# Tuning a nanobody against a STAS-like domain

The target was a STAS-like domain-containing protein from the Patescibacteria group.

Target sequence: MIIQMSKFNTVLNGRPTAREAFLRLQQIINGSVEKEDITLDFMNVEVLTPSYADELLRALEGKYGSDKIKIINTSQAVLATIQAVK

Starting nanobody, numbered sequentially along the chain: QVQLQESGGGLVQAGGSLRLSCAASGRTDSIVTIGWFRQAPGKEREFVAAVNWRRGSTYYADSVKGRFTISRDNAKNTVFLQMNSLKPEDTAVYYCAGATWNFDPDLAEAYIYWGKGTQVTVSS

The predicted pose of the binder on its target:
């Protein structure tokens, strides 16, 4: 399944907001009829802060595993932020 | 945090085969993807192949499809690149690279761990 991150906001910041996004993502993922990889699409995401990335991605990794989470369409800045999380 | 060491490079005649190895050590549980890239003198680095560490999904550049095979030995934290039907155009330094998130497999910027490289020379 593909999740458009810009539908949460084009500026993704703050740990409380990331926790809300994670809870919504869990509902979407658990409601899926097919067991698919989870693709996070960062098209049109202008800003991703380290705190948001750390909170969201650590939670997704902990729940589903890193190898199930695919990341596409990042800017160079968003890519660098995601890589710094680990 | 993660160290990657290539081996198996060398000189081989066209039509021959080589098997490259990439041994991973350190915090290898953080690795999601291992990729192979190559760079010939005067050329830009290019994607060769990648394998997803846990799922085993494989990806190949069009130029090597059908000739090269990437595989992983989970017990040994080692990735192999079997190179068959080698051509002079395959002559390059081959680099093993590791990523901690699952980005597009041919995106070199996504790989944060890099080996020192191993020379492959294919004579005509």

Every structure and effect on binding described here came from computation, not experiment.

## Round 1: T100→V/W101→R/D104→E

In the nanobody's CDR3, T100 had a backbone hydrogen bond to target K86, W101 lay against target L57, E61, I71, I82 and K86, and D104 skimmed target K70 to I72. The changes likely made a tighter binder and were carried forward as the parent sequence.

R101 formed a salt bridge with target E61, while E104 reached I72 and hydrogen-bonded to the N73 backbone. V100 only grazed the target. The new polar contacts may have helped, though no change could be credited alone.

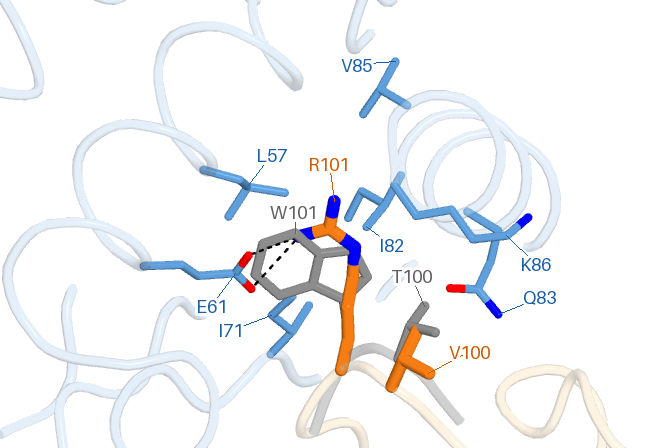
W101→R and T100→V near target E61, I82 and K86, with old side chains gray, new ones orange and target residues blue. These views use one predicted model apiece and draw its polar contacts as dashes; only those that persist from model to model count as bonds in the text.

## Round 2: R55→G/E104→D/I112→T

R55 in CDR2 formed salt bridges with target D37 and D67, E104 met target I72 and N73, and I112 rested on target K86. With these changes, the binder was predicted to grip far worse.

G55 had no lasting contact, and D104 and T112 only brushed the surface. Removing a positive charge from beside the target's aspartates was a plausible cause.

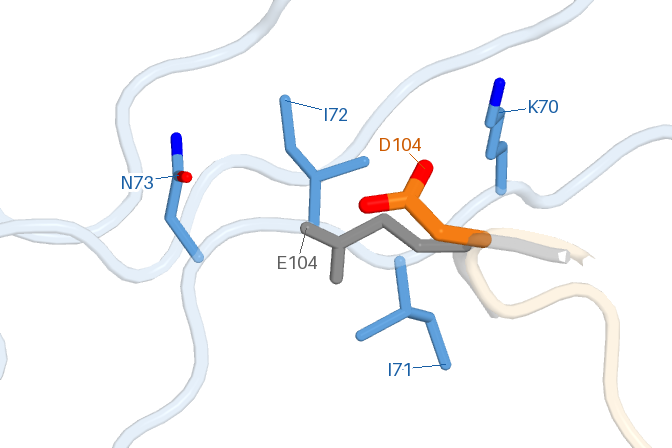
E104→D beside target K70, I71, I72 and N73.

## Round 3: N102→Y/L107→F

N102 touched target D67 and K70 and paired backbone to backbone with I71, while L107 grazed target L79. The variant's modelled interaction gained strength, and it became the parent sequence.

Y102 kept the backbone pairing, spread along target D67 to K70 and hydrogen-bonded to D37. F107 settled onto target L79, and the binder's E104 now formed a salt bridge with K70. Both rings probably helped by covering more surface.

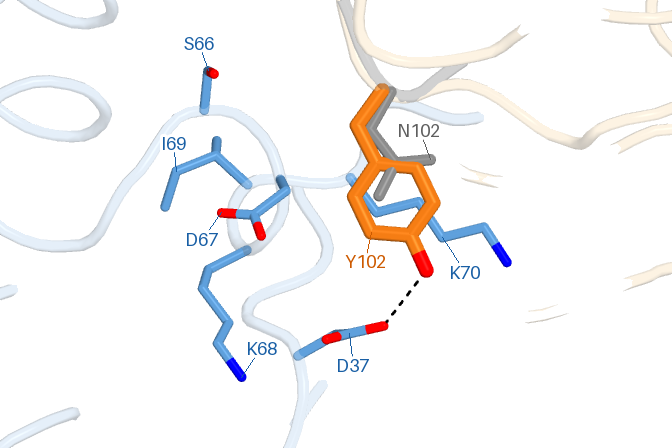
N102→Y beside target D37 and S66 to K70.

## Round 4: R101→V/F103→S

R101 bridged to target E61 and touched L57, I71, I82 and K86, while F103 covered target I71, L79 and Q83. This pair likely made the binder much looser than the parent sequence.

V101 reached neither L57 nor E61, and S103 offered only a hydrogen bond to the target's I71 backbone. Small side chains seemed to leave this largely hydrophobic surface underfilled.

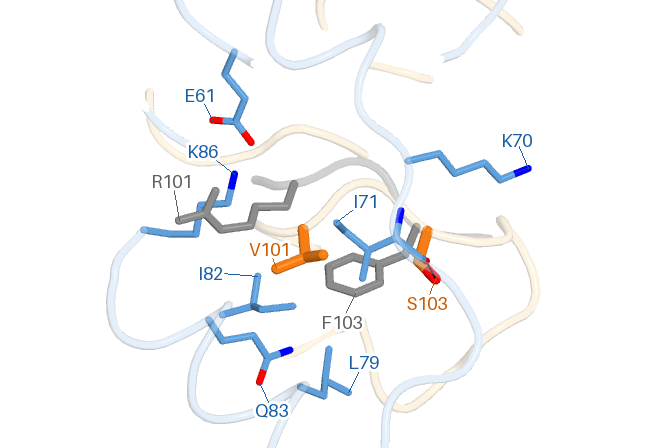
R101→V and F103→S near target E61, I71, L79 and I82.

## Round 5: V100→W/R101→F/F103→W

V100 leaned on target K86, next to R101 with its bridge to target E61 and F103 on target I71 and L79. With these changes, the binder was expected to grip far worse.

No reliable bound structure emerged, so contacts could not explain the loss. So many bulky rings may have crowded the loop.

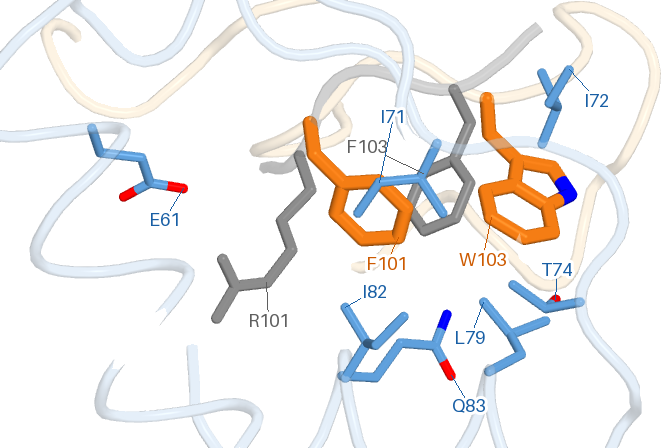
R101→F and F103→W near target E61, I71, L79 and I82.

## Round 6: F107→T/E109→I

F107 sat against target L79, and E109 lightly touched target L79 and Q83. The predicted interaction lost much of its strength.

T107 had no persistent contact. I109 picked up L79, but apparently could not replace the aromatic ring on that exposed leucine.

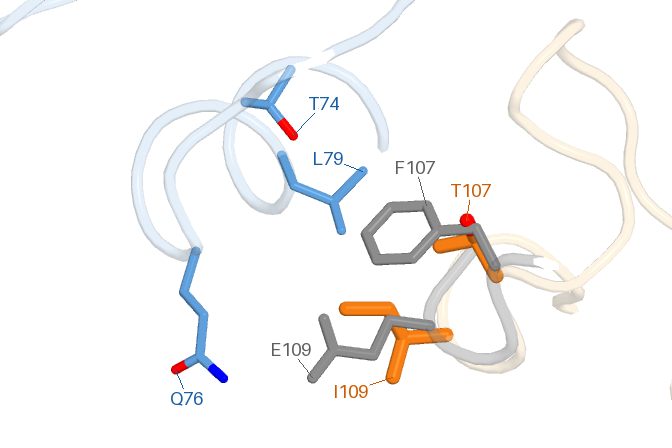
F107→T and E109→I near target T74, Q76 and L79.

## Round 7: V100→I/E104→N

V100 rested on target K86, and E104 held its salt bridge with target K70. The changes likely left the binder neither tighter nor looser, and the parent sequence stayed.

I100 still met K86, and N104 hydrogen-bonded to K70. A neutral polar partner seemed enough for that lysine.

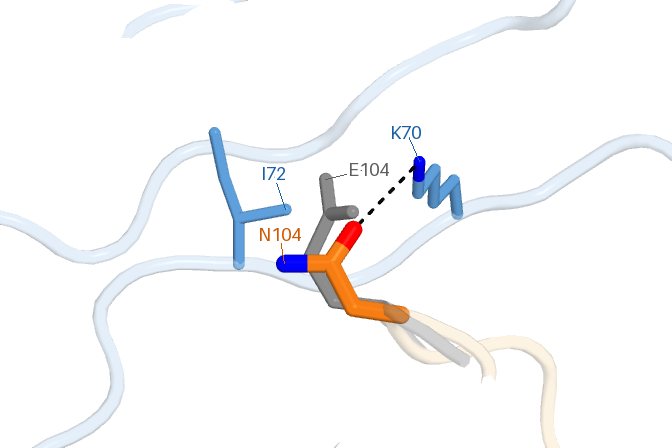
E104→N beside target K70 and I72.

## Round 8: F103→H/E104→Y/E109→M

F103 covered target I71, L79 and Q83, E104 paired with target K70, and E109 skimmed target L79 and Q83. With this trio, the binder's computed grip was far worse.

Its placement was too uncertain to read contacts from. A more polar ring at 103 and the loss of the acid at 104 were both possible causes.

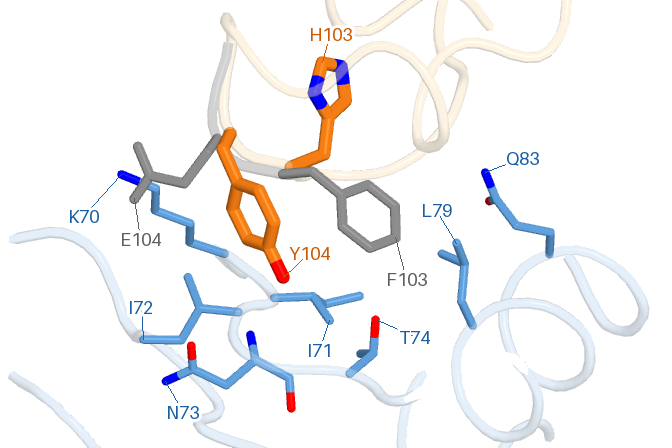
F103→H and E104→Y overlaid on the earlier design's pose, near target K70, I71 and L79.

## Round 9: R54→Y/I112→N/Y113→G

R54 in CDR2 grazed target D67, I112 grazed target Q83, and Y113 had no stable contact. The modelled interaction weakened sharply against the parent sequence.

There was no trustworthy docked structure, and such light original contacts did not explain why. Residues 112 and 113 may have supported the shape of CDR3.

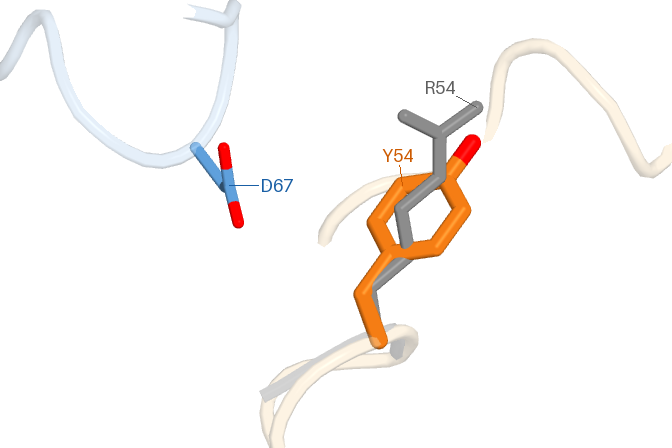
R54→Y overlaid on the earlier design's pose, beside target D67.

## Round 10: R101→W/A108→E/A110→G

R101 bridged to target E61 and touched L57, I71, I82 and K86. A108 made no lasting contact, and the A110 backbone hydrogen-bonded to target Q83. These changes likely made a tighter binder, which became the parent sequence.

The restored W101 gave up the salt bridge but spanned target L57, E61, I71, I82, Q83, V85 and K86, keeping a hydrogen bond to the I82 backbone. G110 retained the Q83 bond, E108 stayed clear, and the binder's I112 settled against Q83. The broad indole ring plausibly filled the site better, though it was not tested alone.

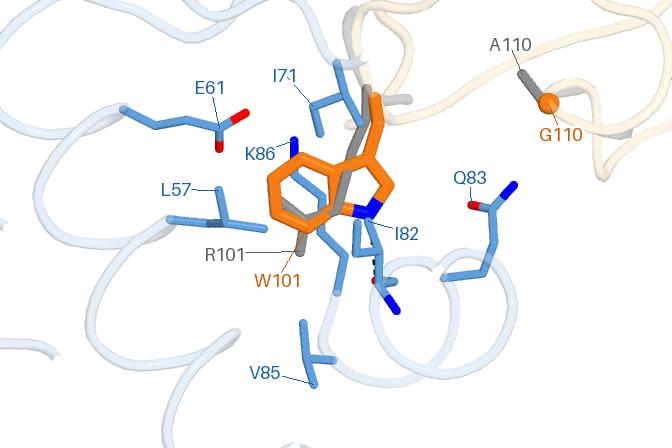
R101→W and A110→G near target L57, E61, I82, Q83 and K86.

## Round 11: V100→T/E104→D/E108→A

V100 lay against target K86 with a backbone hydrogen bond, E104 paired with target K70, and E108 had no regular partner. With these reversions, the binder was predicted to grip about the same, so the parent sequence stood.

T100 kept the backbone bond, D104 kept the salt bridge, and A108 stayed clear. This suggested that either acid could serve at 104, and that E108 had added little in round 10.

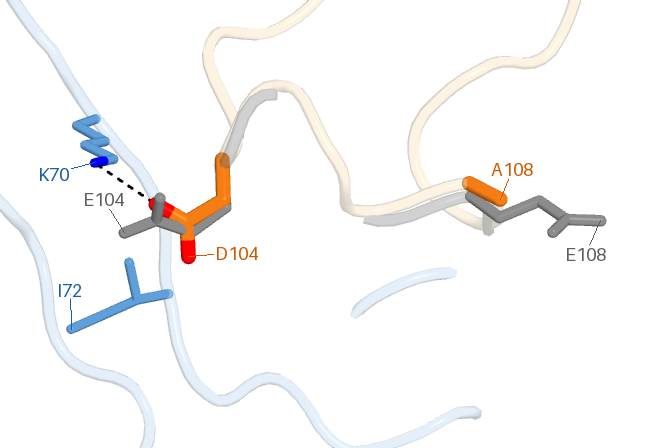
E104→D and E108→A with target K70 and I72.

## Round 12: R54→P/Y102→W

R54 brushed target S66 and D67, while Y102 lay along target D67 to K70 and hydrogen-bonded to D37. The variant's computed interaction lost a great deal of strength.

W102 covered the same residues but lacked the D37 hydrogen bond, and P54 pressed against D67. The missing hydroxyl may have mattered, or proline may have strained CDR2.

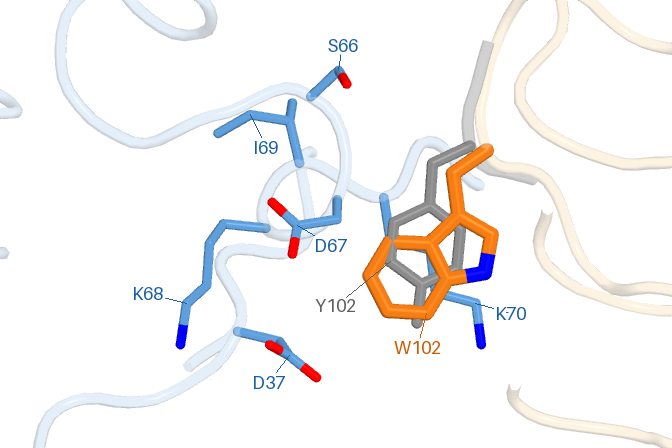
Y102→W beside target D37 and S66 to K70.

## Round 13: E109→V/G110→E

E109 skimmed target L79 and Q83, and the G110 backbone bonded to Q83. The pair likely made the binder far looser.

No dependable complex was obtained. Position 110 had worked with alanine and glycine, so a long, charged side chain may have fitted poorly.

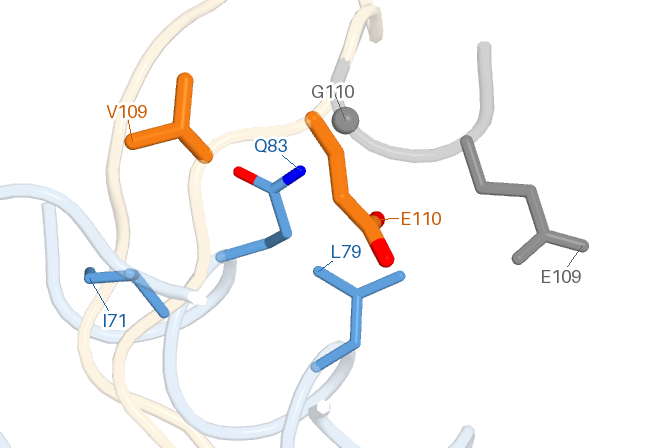
E109→V and G110→E overlaid on the earlier design's pose, near target I71, L79 and Q83.

## Round 14: V32→I/Y102→G/G110→Y

V32 in CDR1 grazed target S66 and K86, Y102 spanned target D37 and D67 to K70, and G110 bonded to target Q83. With these changes, the binder's predicted grip was much worse.

G102 kept only the backbone pairing with I71. I32 met S66, and Y110 reached L79 while keeping the Q83 bond, but the binder's E104 and F107 lost their target partners. Deleting the ring at 102 probably hurt, and Y110 may have displaced F107.

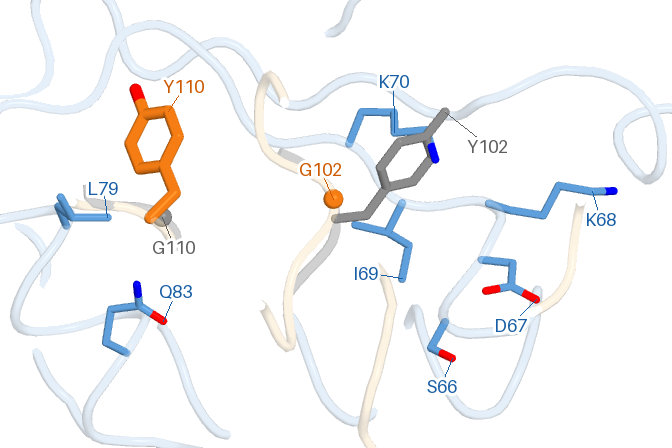
Y102→G and G110→Y near target D67 to K70, L79 and Q83.

## Round 15: R54→H/Y102→F

R54 lightly touched target S66 and D67, and Y102 hydrogen-bonded to target D37. The modelled interaction lost strength against the parent sequence.

H54 made the same faint contacts. F102, lacking only the hydroxyl, lost the hydrogen bond and its contact with D37 and K68. Together with round 12, this pointed to the tyrosine hydroxyl, although position 54 changed both times.

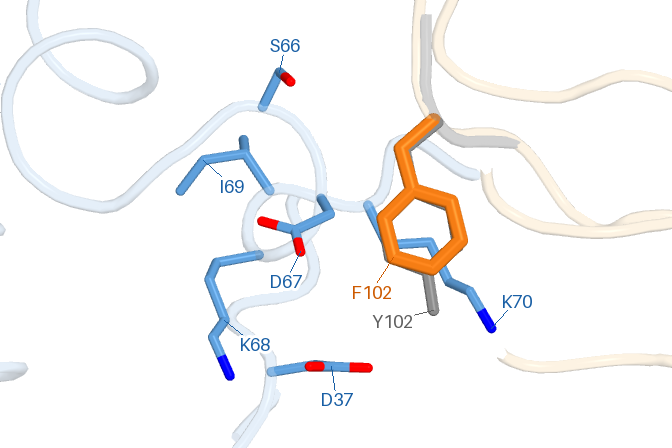
Y102→F beside target D37 and S66 to K70.

## Round 16: E104→Q/F107→G

E104 paired with target K70, and F107 covered target L79. These changes likely made a much looser binder.

The binding mode was left uncertain. Since an amide at 104 had been tolerated in round 7, losing the ring at 107 was the likelier cause.

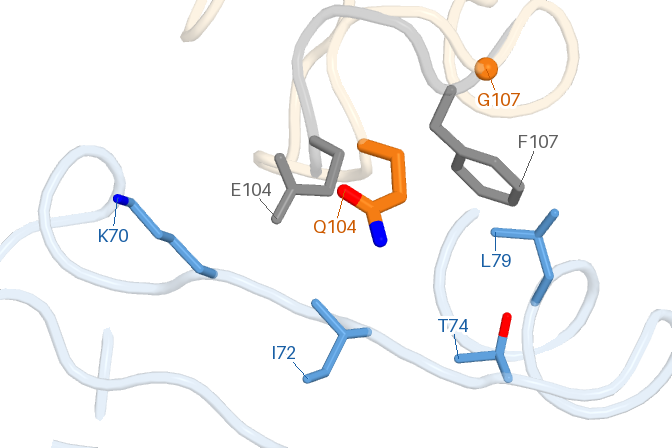
E104→Q and F107→G near target K70, I72, T74 and L79.

## Round 17: W101→Q/F103→D

W101 stretched across target L57, I71, I82 and their neighbours, while F103 covered target I71, L79 and Q83. With this pair, the binder was expected to grip far worse.

It could not be placed convincingly. Polar and charged groups are costly to bury, and probably suited this greasy surface badly.

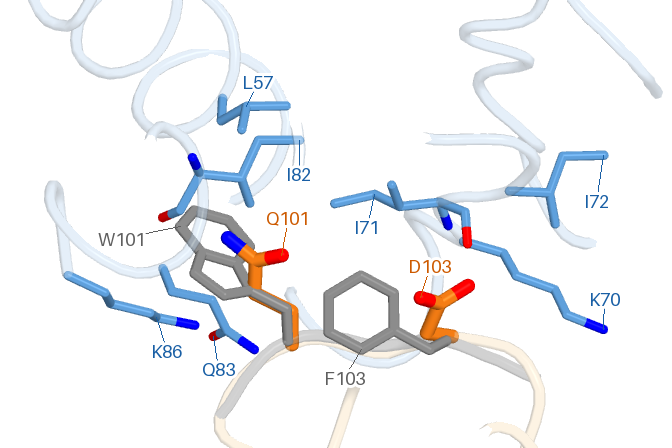
W101→Q and F103→D overlaid on the earlier design's pose, near target L57, I71 and I82.

## Round 18: W101→Y/G110→T

W101 filled the site around target L57 and I82 and hydrogen-bonded to the I82 backbone, while G110 bonded to target Q83. The predicted interaction fell far below that of the parent sequence.

No credible bound arrangement appeared. Tyrosine may not have matched the indole's shape and hydrogen bond, or branched T110 may have disturbed the loop.

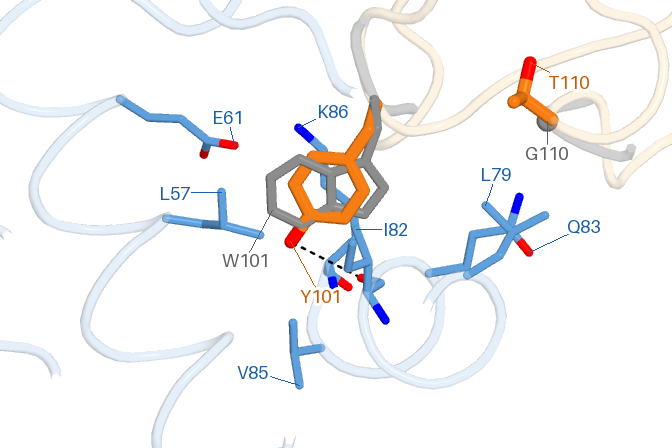
W101→Y and G110→T near target L57, E61, I82 and Q83.

## The best design

The round 10 design was the best overall. It carried T100→V/N102→Y/D104→E/L107→F/A108→E/A110→G, had a confidently modelled interface, and was predicted to bind far better than the start.

Final sequence: QVQLQESGGGLVQAGGSLRLSCAASGRTDSIVTIGWFRQAPGKEREFVAAVNWRRGSTYYADSVKGRFTISRDNAKNTVFLQMNSLKPEDTAVYYCAGAVWYFEPDFEEGYIYWGKGTQVTVSS

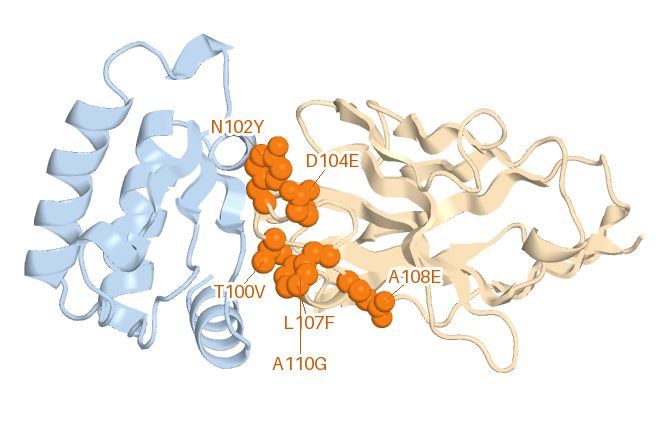
The final complex, with the target pale blue, the binder pale orange and side chains that differ from the start as orange spheres.

## What this target wants

The predictions favored an interface carried by aromatic residues in CDR3. Binder W101 filled the site around target L57, E61 and I82, where arginine was also workable. Y102 paired with the target's I71 backbone and offered its hydroxyl to D37, while F103 and F107 covered the hydrophobic surface at I71 and L79.

Around that core, they favored binder R55 beside target D37 and D67, and an acid or asparagine at 104 facing K70. Valine, isoleucine or threonine served at 100, and glycine or alanine at 110, whose backbone bonded to target Q83.

The predictions disfavored shrinking the aromatics, replacing Y102 or F103 even with other rings, enlarging 110, or removing R55 or I112. Those changes always came with others, so each warning remained an inference.